# Reading a minibinder's interface with a glutaredoxin domain

The starting design is a helical minibinder of 69 residues, set against a glutaredoxin domain-containing protein from Saccharomycetales.

Target sequence: MASVTYLKKAQAYIDNNQYFAISKSWCPDCHYLVAILKKYGVLNKFEILELDKLKDQKEAFELEKAFTQLSGRKWVPTIWANGKYFGTEQDLKKYESLDQTEEIFKKNGLL

Starting binder: NELSVEELLEAVERFVADDENFDIRRAERFLRILRRYAPRMSDEDMSRYGYRAPSLIEYLEERLRRMLQ

In silico complex, binder last:
């Protein structure tokens, strides 16, 4: 269960960045996210927080618990758009297979 | 000599990042090593390396589970 302090910090990341994701630098699922964002030319619109690269790893652990509570799932990458939960790389894989990614990105203001 | 904690964590991170060459036997070996190391971390180790080992353990467990389906 995340502390109020770290819930507020996590929520601030989500609220202060129109397109935000949590990530781990070694994770292939996170690499897929980056590849899709590059494919559609929108990577530069994202703030991506690499939890494993934060200097304070006790803070990183507490932040991950907070993001988990806010999303309902402990997972990287987890994506928020416009202050609301968007999905994970699994959703992007589905959208790519159905040729829906451009439409969904337009609906969220990415494109 | 033996790998430092940082060298071990980097080796596992490089292994998992190389998704195309994921090998069940190597994954199980790394998981065993990490499981022995994680409970022995001092307060200094936690401050320096953080929860990288628990994060990698969870990833390896999930990745192996997906491969057994």
């Amino acid at each position: 269960m995340a502390s109020v302090t770290y819930l507020k910090k996590a929520q601030a990341y989500i609220d202060n960045n129109q397109y935000f994701a949590i990530s781990k630098s070694w994770c292939p699922d996170c690499h897929y996210l980056v590849a899709i964002l590059k494919k559609y030319g929108v990577l530069n619109k994202f703030e991506i927080l690499e939890l494993d690269k934060l200097k304070d790893q006790k803070e990183a652990f507490e932040l991950e618990k907070a993001f988990t509570q806010l999303s309902g799932r402990k997972w990287v990458p987890t994506i928020w758009a416009n202050g609301k939960y968007f999905g994970t790389e699994q959703d992007l894989k589905k959208y790519e297979s159905l040729d829906q990614t451009e439409e969904i990105f337009k609906k969220n203001g990415l494109l | 000599n033996e790998l430092s904690v940082e060298e071990l964590l980097e080796a596992v991170e490089r292994f998992v990042a190389d998704d195309e060459n994921f090998d069940i036997r190597r994954a199980e070996r790394f998981l065993r090593i990490l499981r022995r190391y994680a409970p022995r971390m001092s307060d200094e180790d936690m401050s320096r390396y953080g929860y990288r080992a628990p994060s990698l353990i969870e990833y390896l467990e999930e990745r192996l589970r997906r491969m057994l389906q």

The structures and binding effects described here all come from computational prediction, not from laboratory measurement.

The binder's first helix rests E13, V16 and A17 against target W26, and D19, in the following loop, meets target P28. From the third helix, L56 and Y59 also reach target W26, with Y59 touching P28 as well. Along that same helix, Y51 lies against target Q57, K58 and F61, S55 hydrogen-bonds to target K24, and E58 and R66 form salt bridges with target K74 and D29, respectively. Each variant is compared with the baseline, the best design up to that point.

## D43->E + E62->D

Is D43->E + E62->D likely to strengthen binding? Yes, the prediction improves, and this variant becomes the baseline. Neither third-helix position had a steady target contact. E43 still has none, but D62 now touches target W75, while E58 settles against target K74 and Y59 against target C27. Both substitutions preserve charge, so side-chain length may be what matters, though neither can be credited alone.

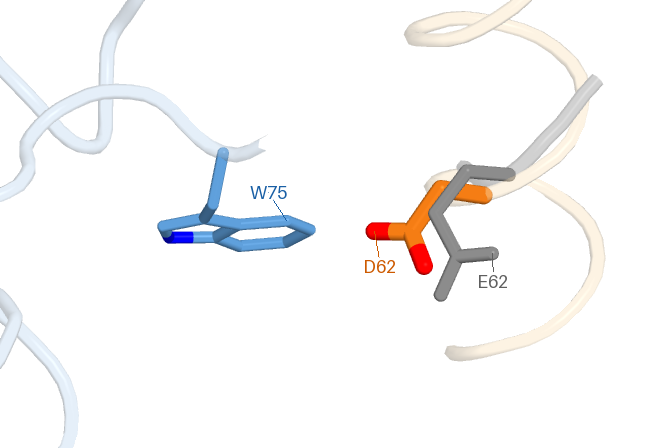
Binder E62->D beside target W75, with the old side chain gray, the new one orange and target residues blue. These views use one predicted model apiece and draw its polar contacts as dashes; some don't hold up in repeat predictions, and the text doesn't count them.

## D19->H

Does D19->H raise, lower or preserve predicted binding? It lowers it sharply. The loop aspartate lay against target P28, and with histidine the binder can no longer be placed reliably. A bulkier ring or the lost negative charge may disturb this loop.

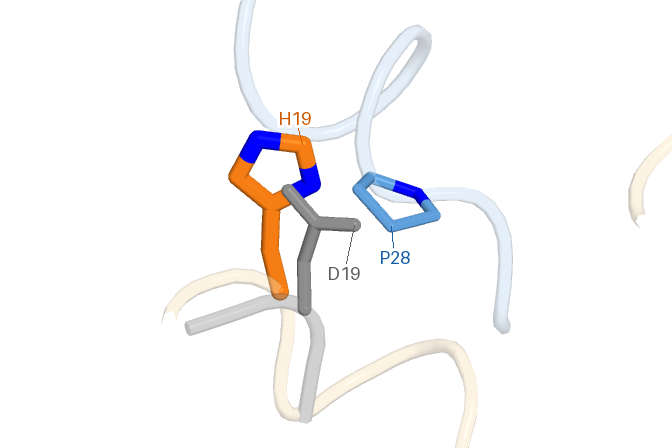
Binder D19->H near target P28.

## L56->Y

Does L56->Y improve modelled binding? No, it makes it worse. Leucine offered target W26 a compact nonpolar surface from the third helix. Tyrosine leaves the binding arrangement uncertain, perhaps because its longer, rigid side chain does not fit there.

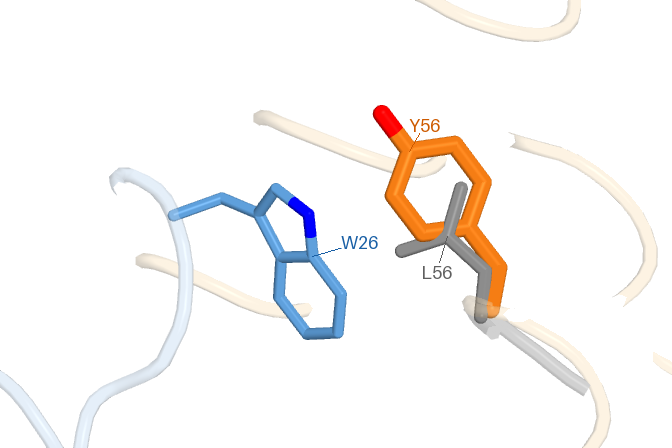
Binder L56->Y near target W26.

## A17->L

Is the A17->L variant predicted to bind worse than the baseline? Yes, far worse. Alanine's methyl group sat against target W26, whereas leucine yields no dependable complex. The first helix probably passes too close to the target to accommodate the extra bulk.

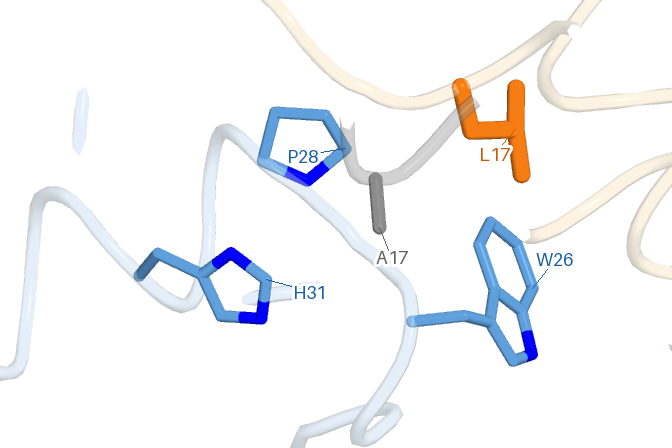
Binder A17->L with target W26, P28 and H31.

## A53->V

In what direction, if any, would A53->V move predicted binding? Strongly upward, and valine joins the baseline. Neither residue at this third-helix position steadily touches the target. Its neighbors change, however: Y51 and R52 gain backbone hydrogen bonds with target Q57, and R52 meets target D52. Meanwhile, the recently gained contacts with target K74 and C27 disappear. Valine may act indirectly, by adjusting how the helix sits.

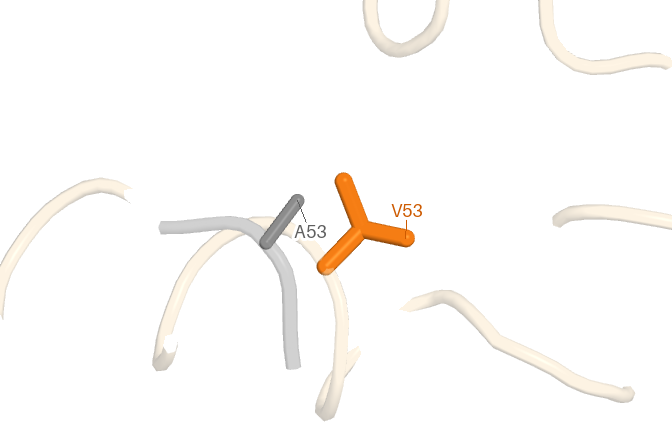
Binder A53->V, with no target residue near enough to show.

## R52->L

Is the computed effect of R52->L on affinity positive, negative or null? Strongly negative. Arginine lay along target D52 and Q57. Leucine retains only the backbone hydrogen bond with Q57, and binder A17 loses touch with target W26. A long, positively charged side chain plausibly suits this polar, acidic patch better than a branched hydrocarbon.

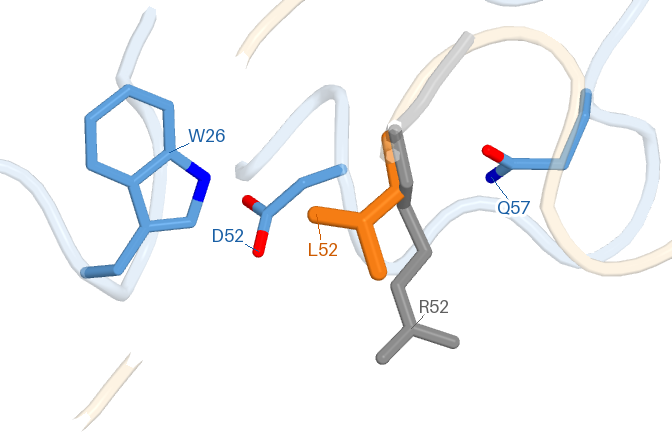
Binder R52->L with target W26, D52 and Q57.

## V16->W + Y49->N

Is V16->W + Y49->N likely to strengthen binding? No, it is predicted to weaken it greatly. V16 rested on target W26, while Y49, in the third helix, only grazed target Q57. The variant has no trustworthy placement. Crowding by the large tryptophan is plausible, but the two effects cannot be separated.

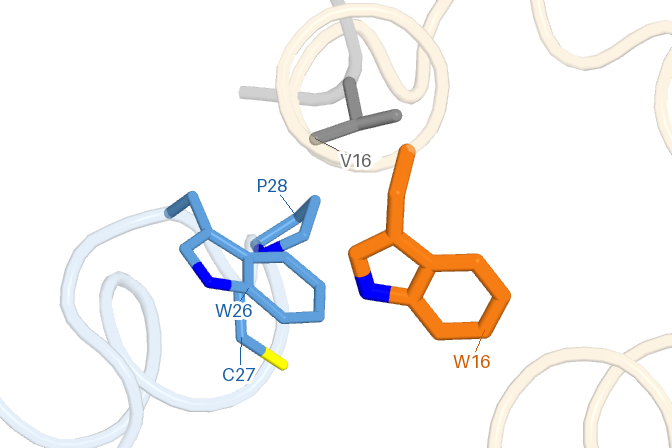
Binder V16->W with target W26, C27 and P28.

## V16->L

Does V16->L raise, lower or preserve modelled binding? It lowers it substantially. Leucine touches target W26 just as valine did, so the contacts do not explain the loss. Both variants that enlarge position 16 fare badly, which suggests that size and shape matter here beyond simple hydrophobicity.

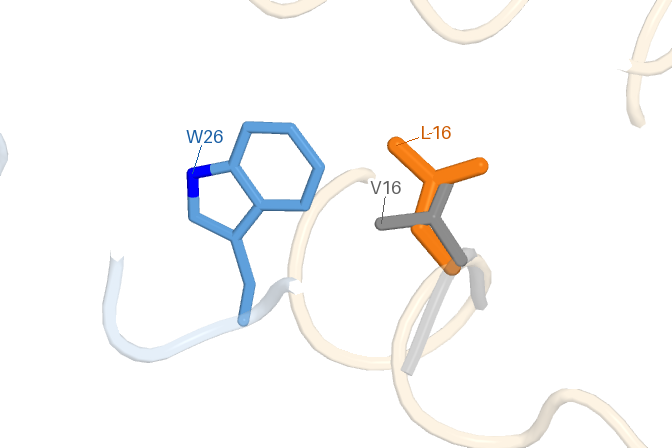
Binder V16->L beside target W26.

## E28->Q

Does E28->Q improve predicted binding? No, it is roughly neutral, and the baseline keeps glutamate. This second-helix position has no lasting target contact with either side chain, so its charge appears to matter little.

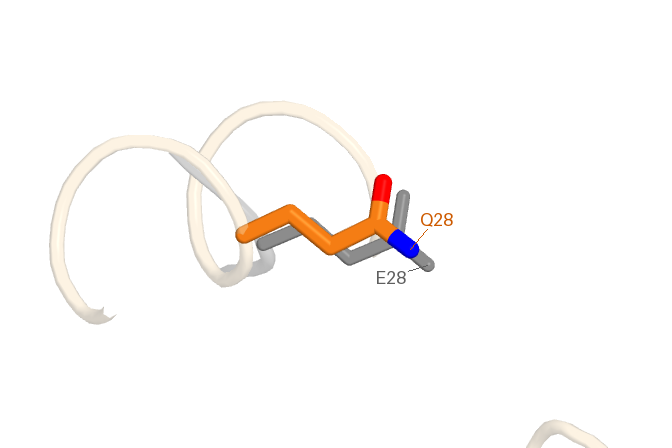
Binder E28->Q, with no target residue close enough to draw.

## S55->V + Y59->V

Is the S55->V + Y59->V variant expected to bind worse than the baseline? Yes, much worse. S55 hydrogen-bonded to target K24, and Y59 spanned target W26 and P28. Valine supplies neither a hydroxyl nor a broad ring, and the binder's position becomes uncertain. Either substitution, or both, could be responsible.

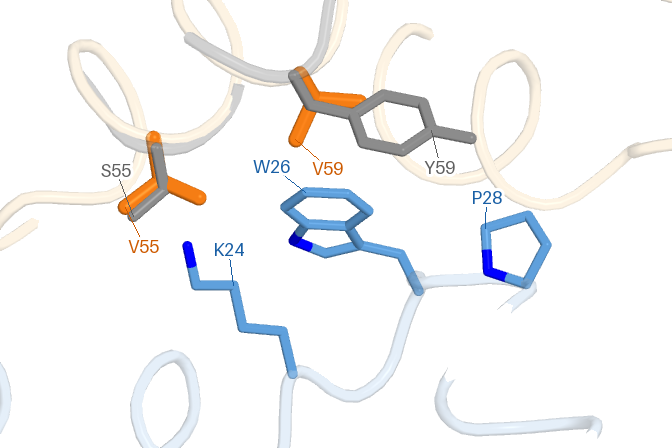
Binder S55->V + Y59->V, overlaid on the earlier design's pose, with target K24, W26 and P28.

## G50->T + Y51->F

Which way, if any, would G50->T + Y51->F move computed binding? It stays about level, and the pair is not kept. In the baseline, Y51 nestles among target K24, L51, D52, Q57, A60, F61 and E64. Phenylalanine preserves those contacts and the backbone bond with Q57, but loses the hydrogen bond to E64. Binder T50 leans on target Q57, which glycine only brushed, while R52 leaves target D52. The ring seems more important than its hydroxyl, although threonine could be masking a loss.

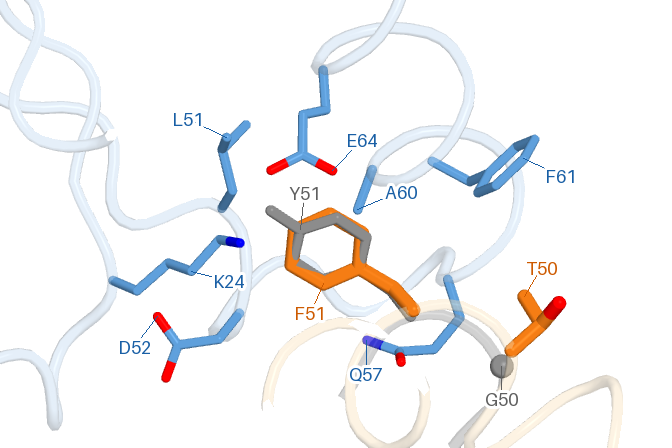
Binder G50->T + Y51->F with target K24, L51, D52, Q57, A60, F61 and E64.

## E20->A

Is the predicted effect of E20->A on affinity positive, negative or null? Essentially null, so the baseline stands. Although it follows binder D19 in the loop, position 20 has no steady partner on the target before or after, which probably explains its tolerance.

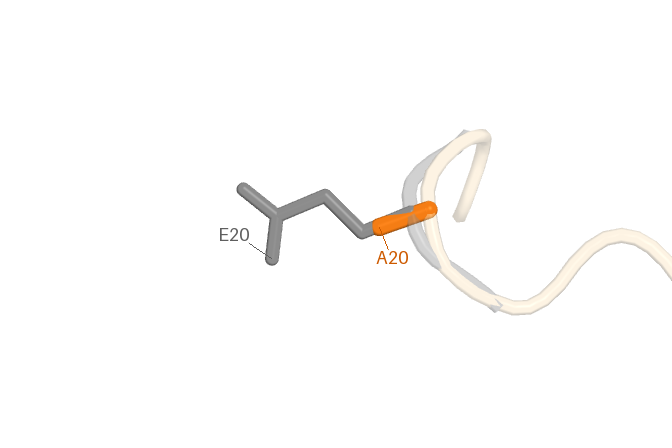
Binder E20->A, with no target residue within drawing range.

## R48->E + Y51->R

Is R48->E + Y51->R likely to strengthen binding? No, predicted binding falls steeply, and no reliable arrangement emerges. R48 only skimmed target Q57, whereas Y51 filled the broad site around target A60, F61 and E64. Exchanging that ring for a flexible, charged chain is a plausible cause, but the charge reversal at position 48 may contribute.

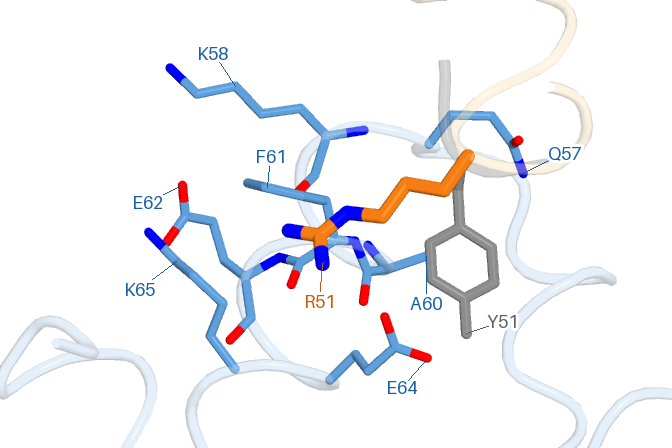
Binder Y51->R, superimposed on the earlier design's pose, with target residues including Q57, A60, F61 and E64.

## E13->R + D19->S

Does E13->R + D19->S raise, lower or preserve expected binding? It lowers it greatly. Binder E13 sat near the likewise negative target D52, so a positive charge might seem attractive. R13 still touches target W26 and S19 still touches target P28, leaving the decline unexplained by contacts. Both variants lacking D19 do poorly, hinting that aspartate matters, though R13 could also be harmful.

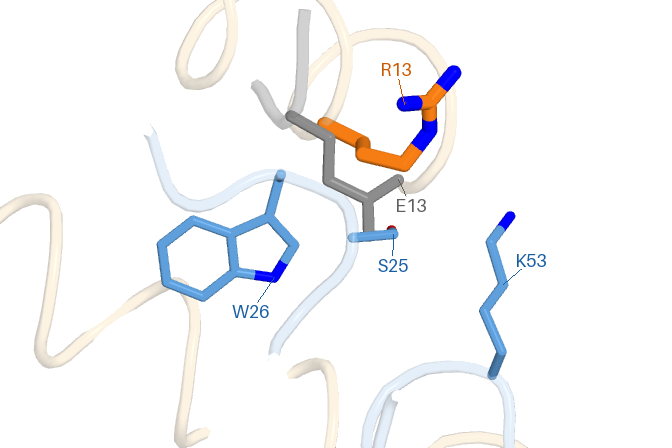
Binder E13->R with target S25, W26 and K53.

## P54->F

Does P54->F improve modelled binding? Yes, and it enters the baseline. Proline had no steady target contact, while phenylalanine lies against target F61. Binder M46 also reaches F61 and E43 meets target K58, although S55 loses its hydrogen bond to target K24. The gain may reflect better nonpolar coverage of F61, the removal of a helix-distorting proline, or both.

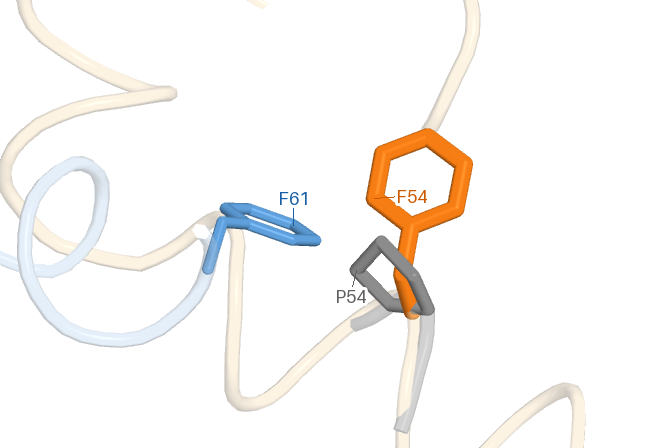
Binder P54->F beside target F61.

## Y51->V

Is the Y51->V variant predicted to bind worse than the baseline? Yes, it is. Valine keeps the backbone bond with target Q57 and still touches A60 and F61, but no longer reaches target K24, L51, D52 or E64. Elsewhere, M46 replaces E43 against target K58, S55 regains its bond to target K24, and R52 stops resting on target Q57. The smaller side chain apparently underfills a site that suits an aromatic ring.

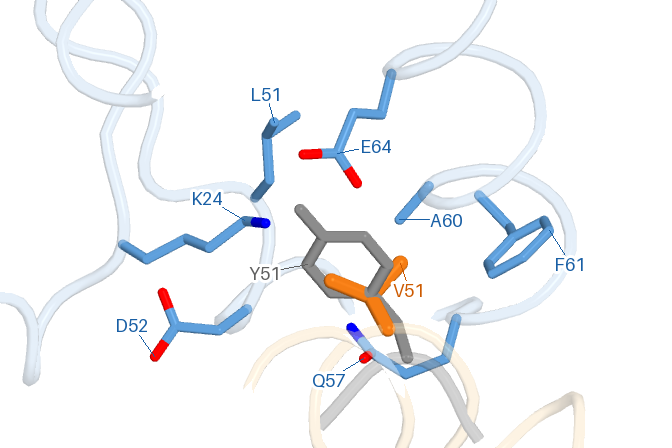
Binder Y51->V with target K24, L51, D52, Q57, A60, F61 and E64.

## F54->Y + Y59->F

In what direction, if any, would F54->Y + Y59->F move predicted binding? It hardly moves, and the baseline is unchanged. Position 54 still meets target F61, and position 59 still covers target W26 and P28. These contacts seem to depend on the rings more than on which one carries a hydroxyl.

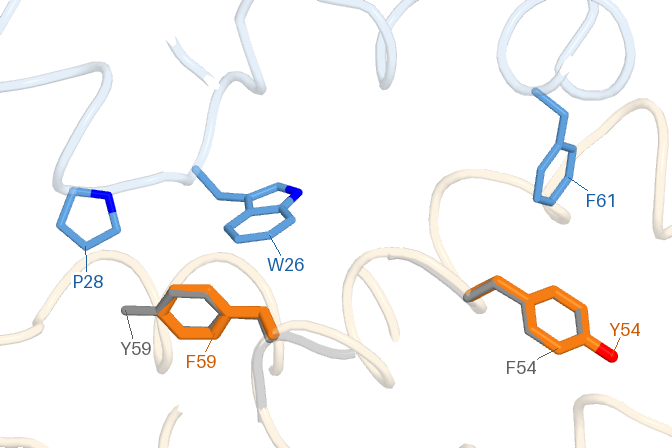
Binder F54->Y + Y59->F with target W26, P28 and F61.

## G50->Y

Is the modelled effect of G50->Y on affinity positive, negative or null? Negative. Glycine made only glancing contact with target Q57 and F61. Tyrosine engages F61, but binder M46 and F54 both lose it, and E43 no longer rests on target K58. The new ring appears to displace useful contacts.

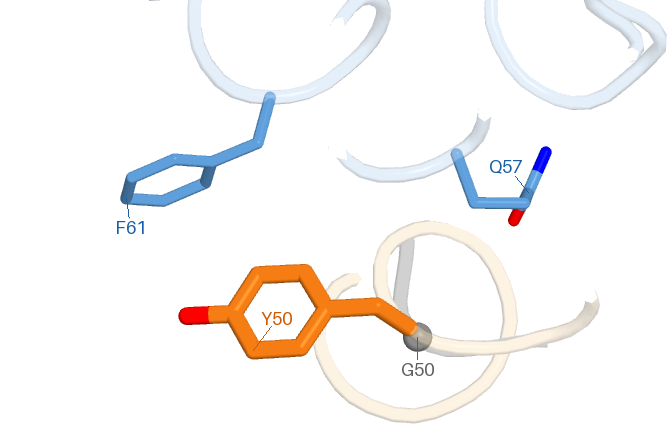
Binder G50->Y with target Q57 and F61.

## S4->T

Is S4->T likely to strengthen binding? No, the prediction is about neutral, and serine stays. Neither side chain at this loop position steadily contacts the target. Binder E43 slips from its close contact with target K58, at no evident cost.

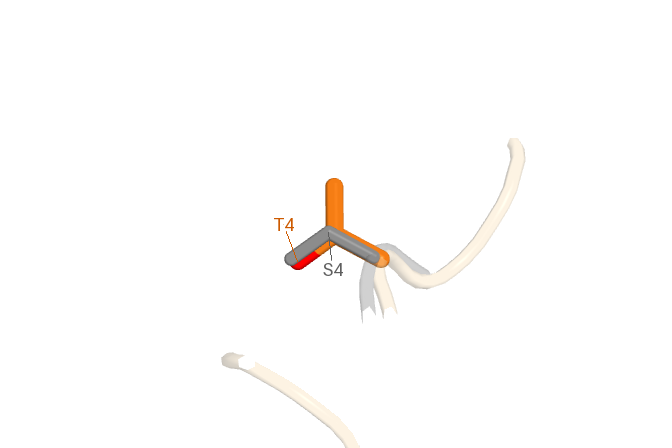
Binder S4->T, with no target residue near enough to appear.

## The resulting design and what the target favors

The best design carries D43->E + A53->V + P54->F + E62->D and is predicted to bind far better than the start, with a confidently modelled interface.

Final binder: NELSVEELLEAVERFVADDENFDIRRAERFLRILRRYAPRMSEEDMSRYGYRVFSLIEYLEDRLRRMLQ

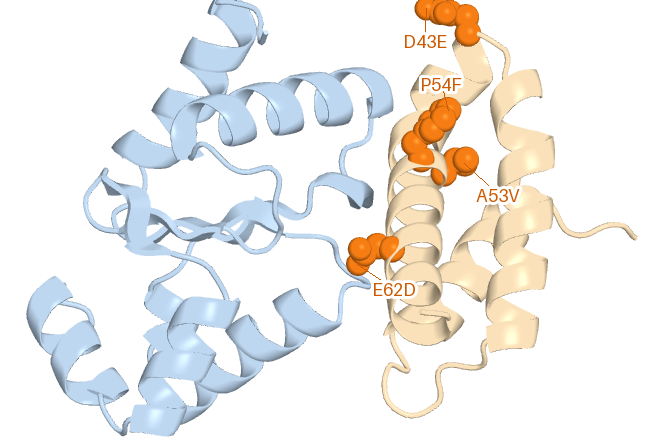
The whole final complex, with the target pale blue, the binder pale orange and side chains that differ from the start as orange spheres.

Two target patches carry the interface. Around target W26 and P28, the predictions favor a close fit: compact V16 and A17, aliphatic L56, an aromatic ring at binder position 59 and aspartate at 19. Around target Q57 and F61, they favor aromatic rings at binder positions 51 and 54, the long, charged R52, and a small residue at 50. Valine at 53 is strongly favored even without a steady target contact. Binder E43 and E58 add salt bridges to target K58 and K74, though no variant isolates their value.

The predictions argue against adding bulk at binder positions 16, 17 and 56, placing a large ring at 50, giving up the ring at 51, or exchanging R52 for leucine. Paired substitutions also suggest caution at 13, 55 and 59, where individual effects remain unresolved. The modest changes tried at 4, 20 and 28, away from the contact surface, make little predicted difference.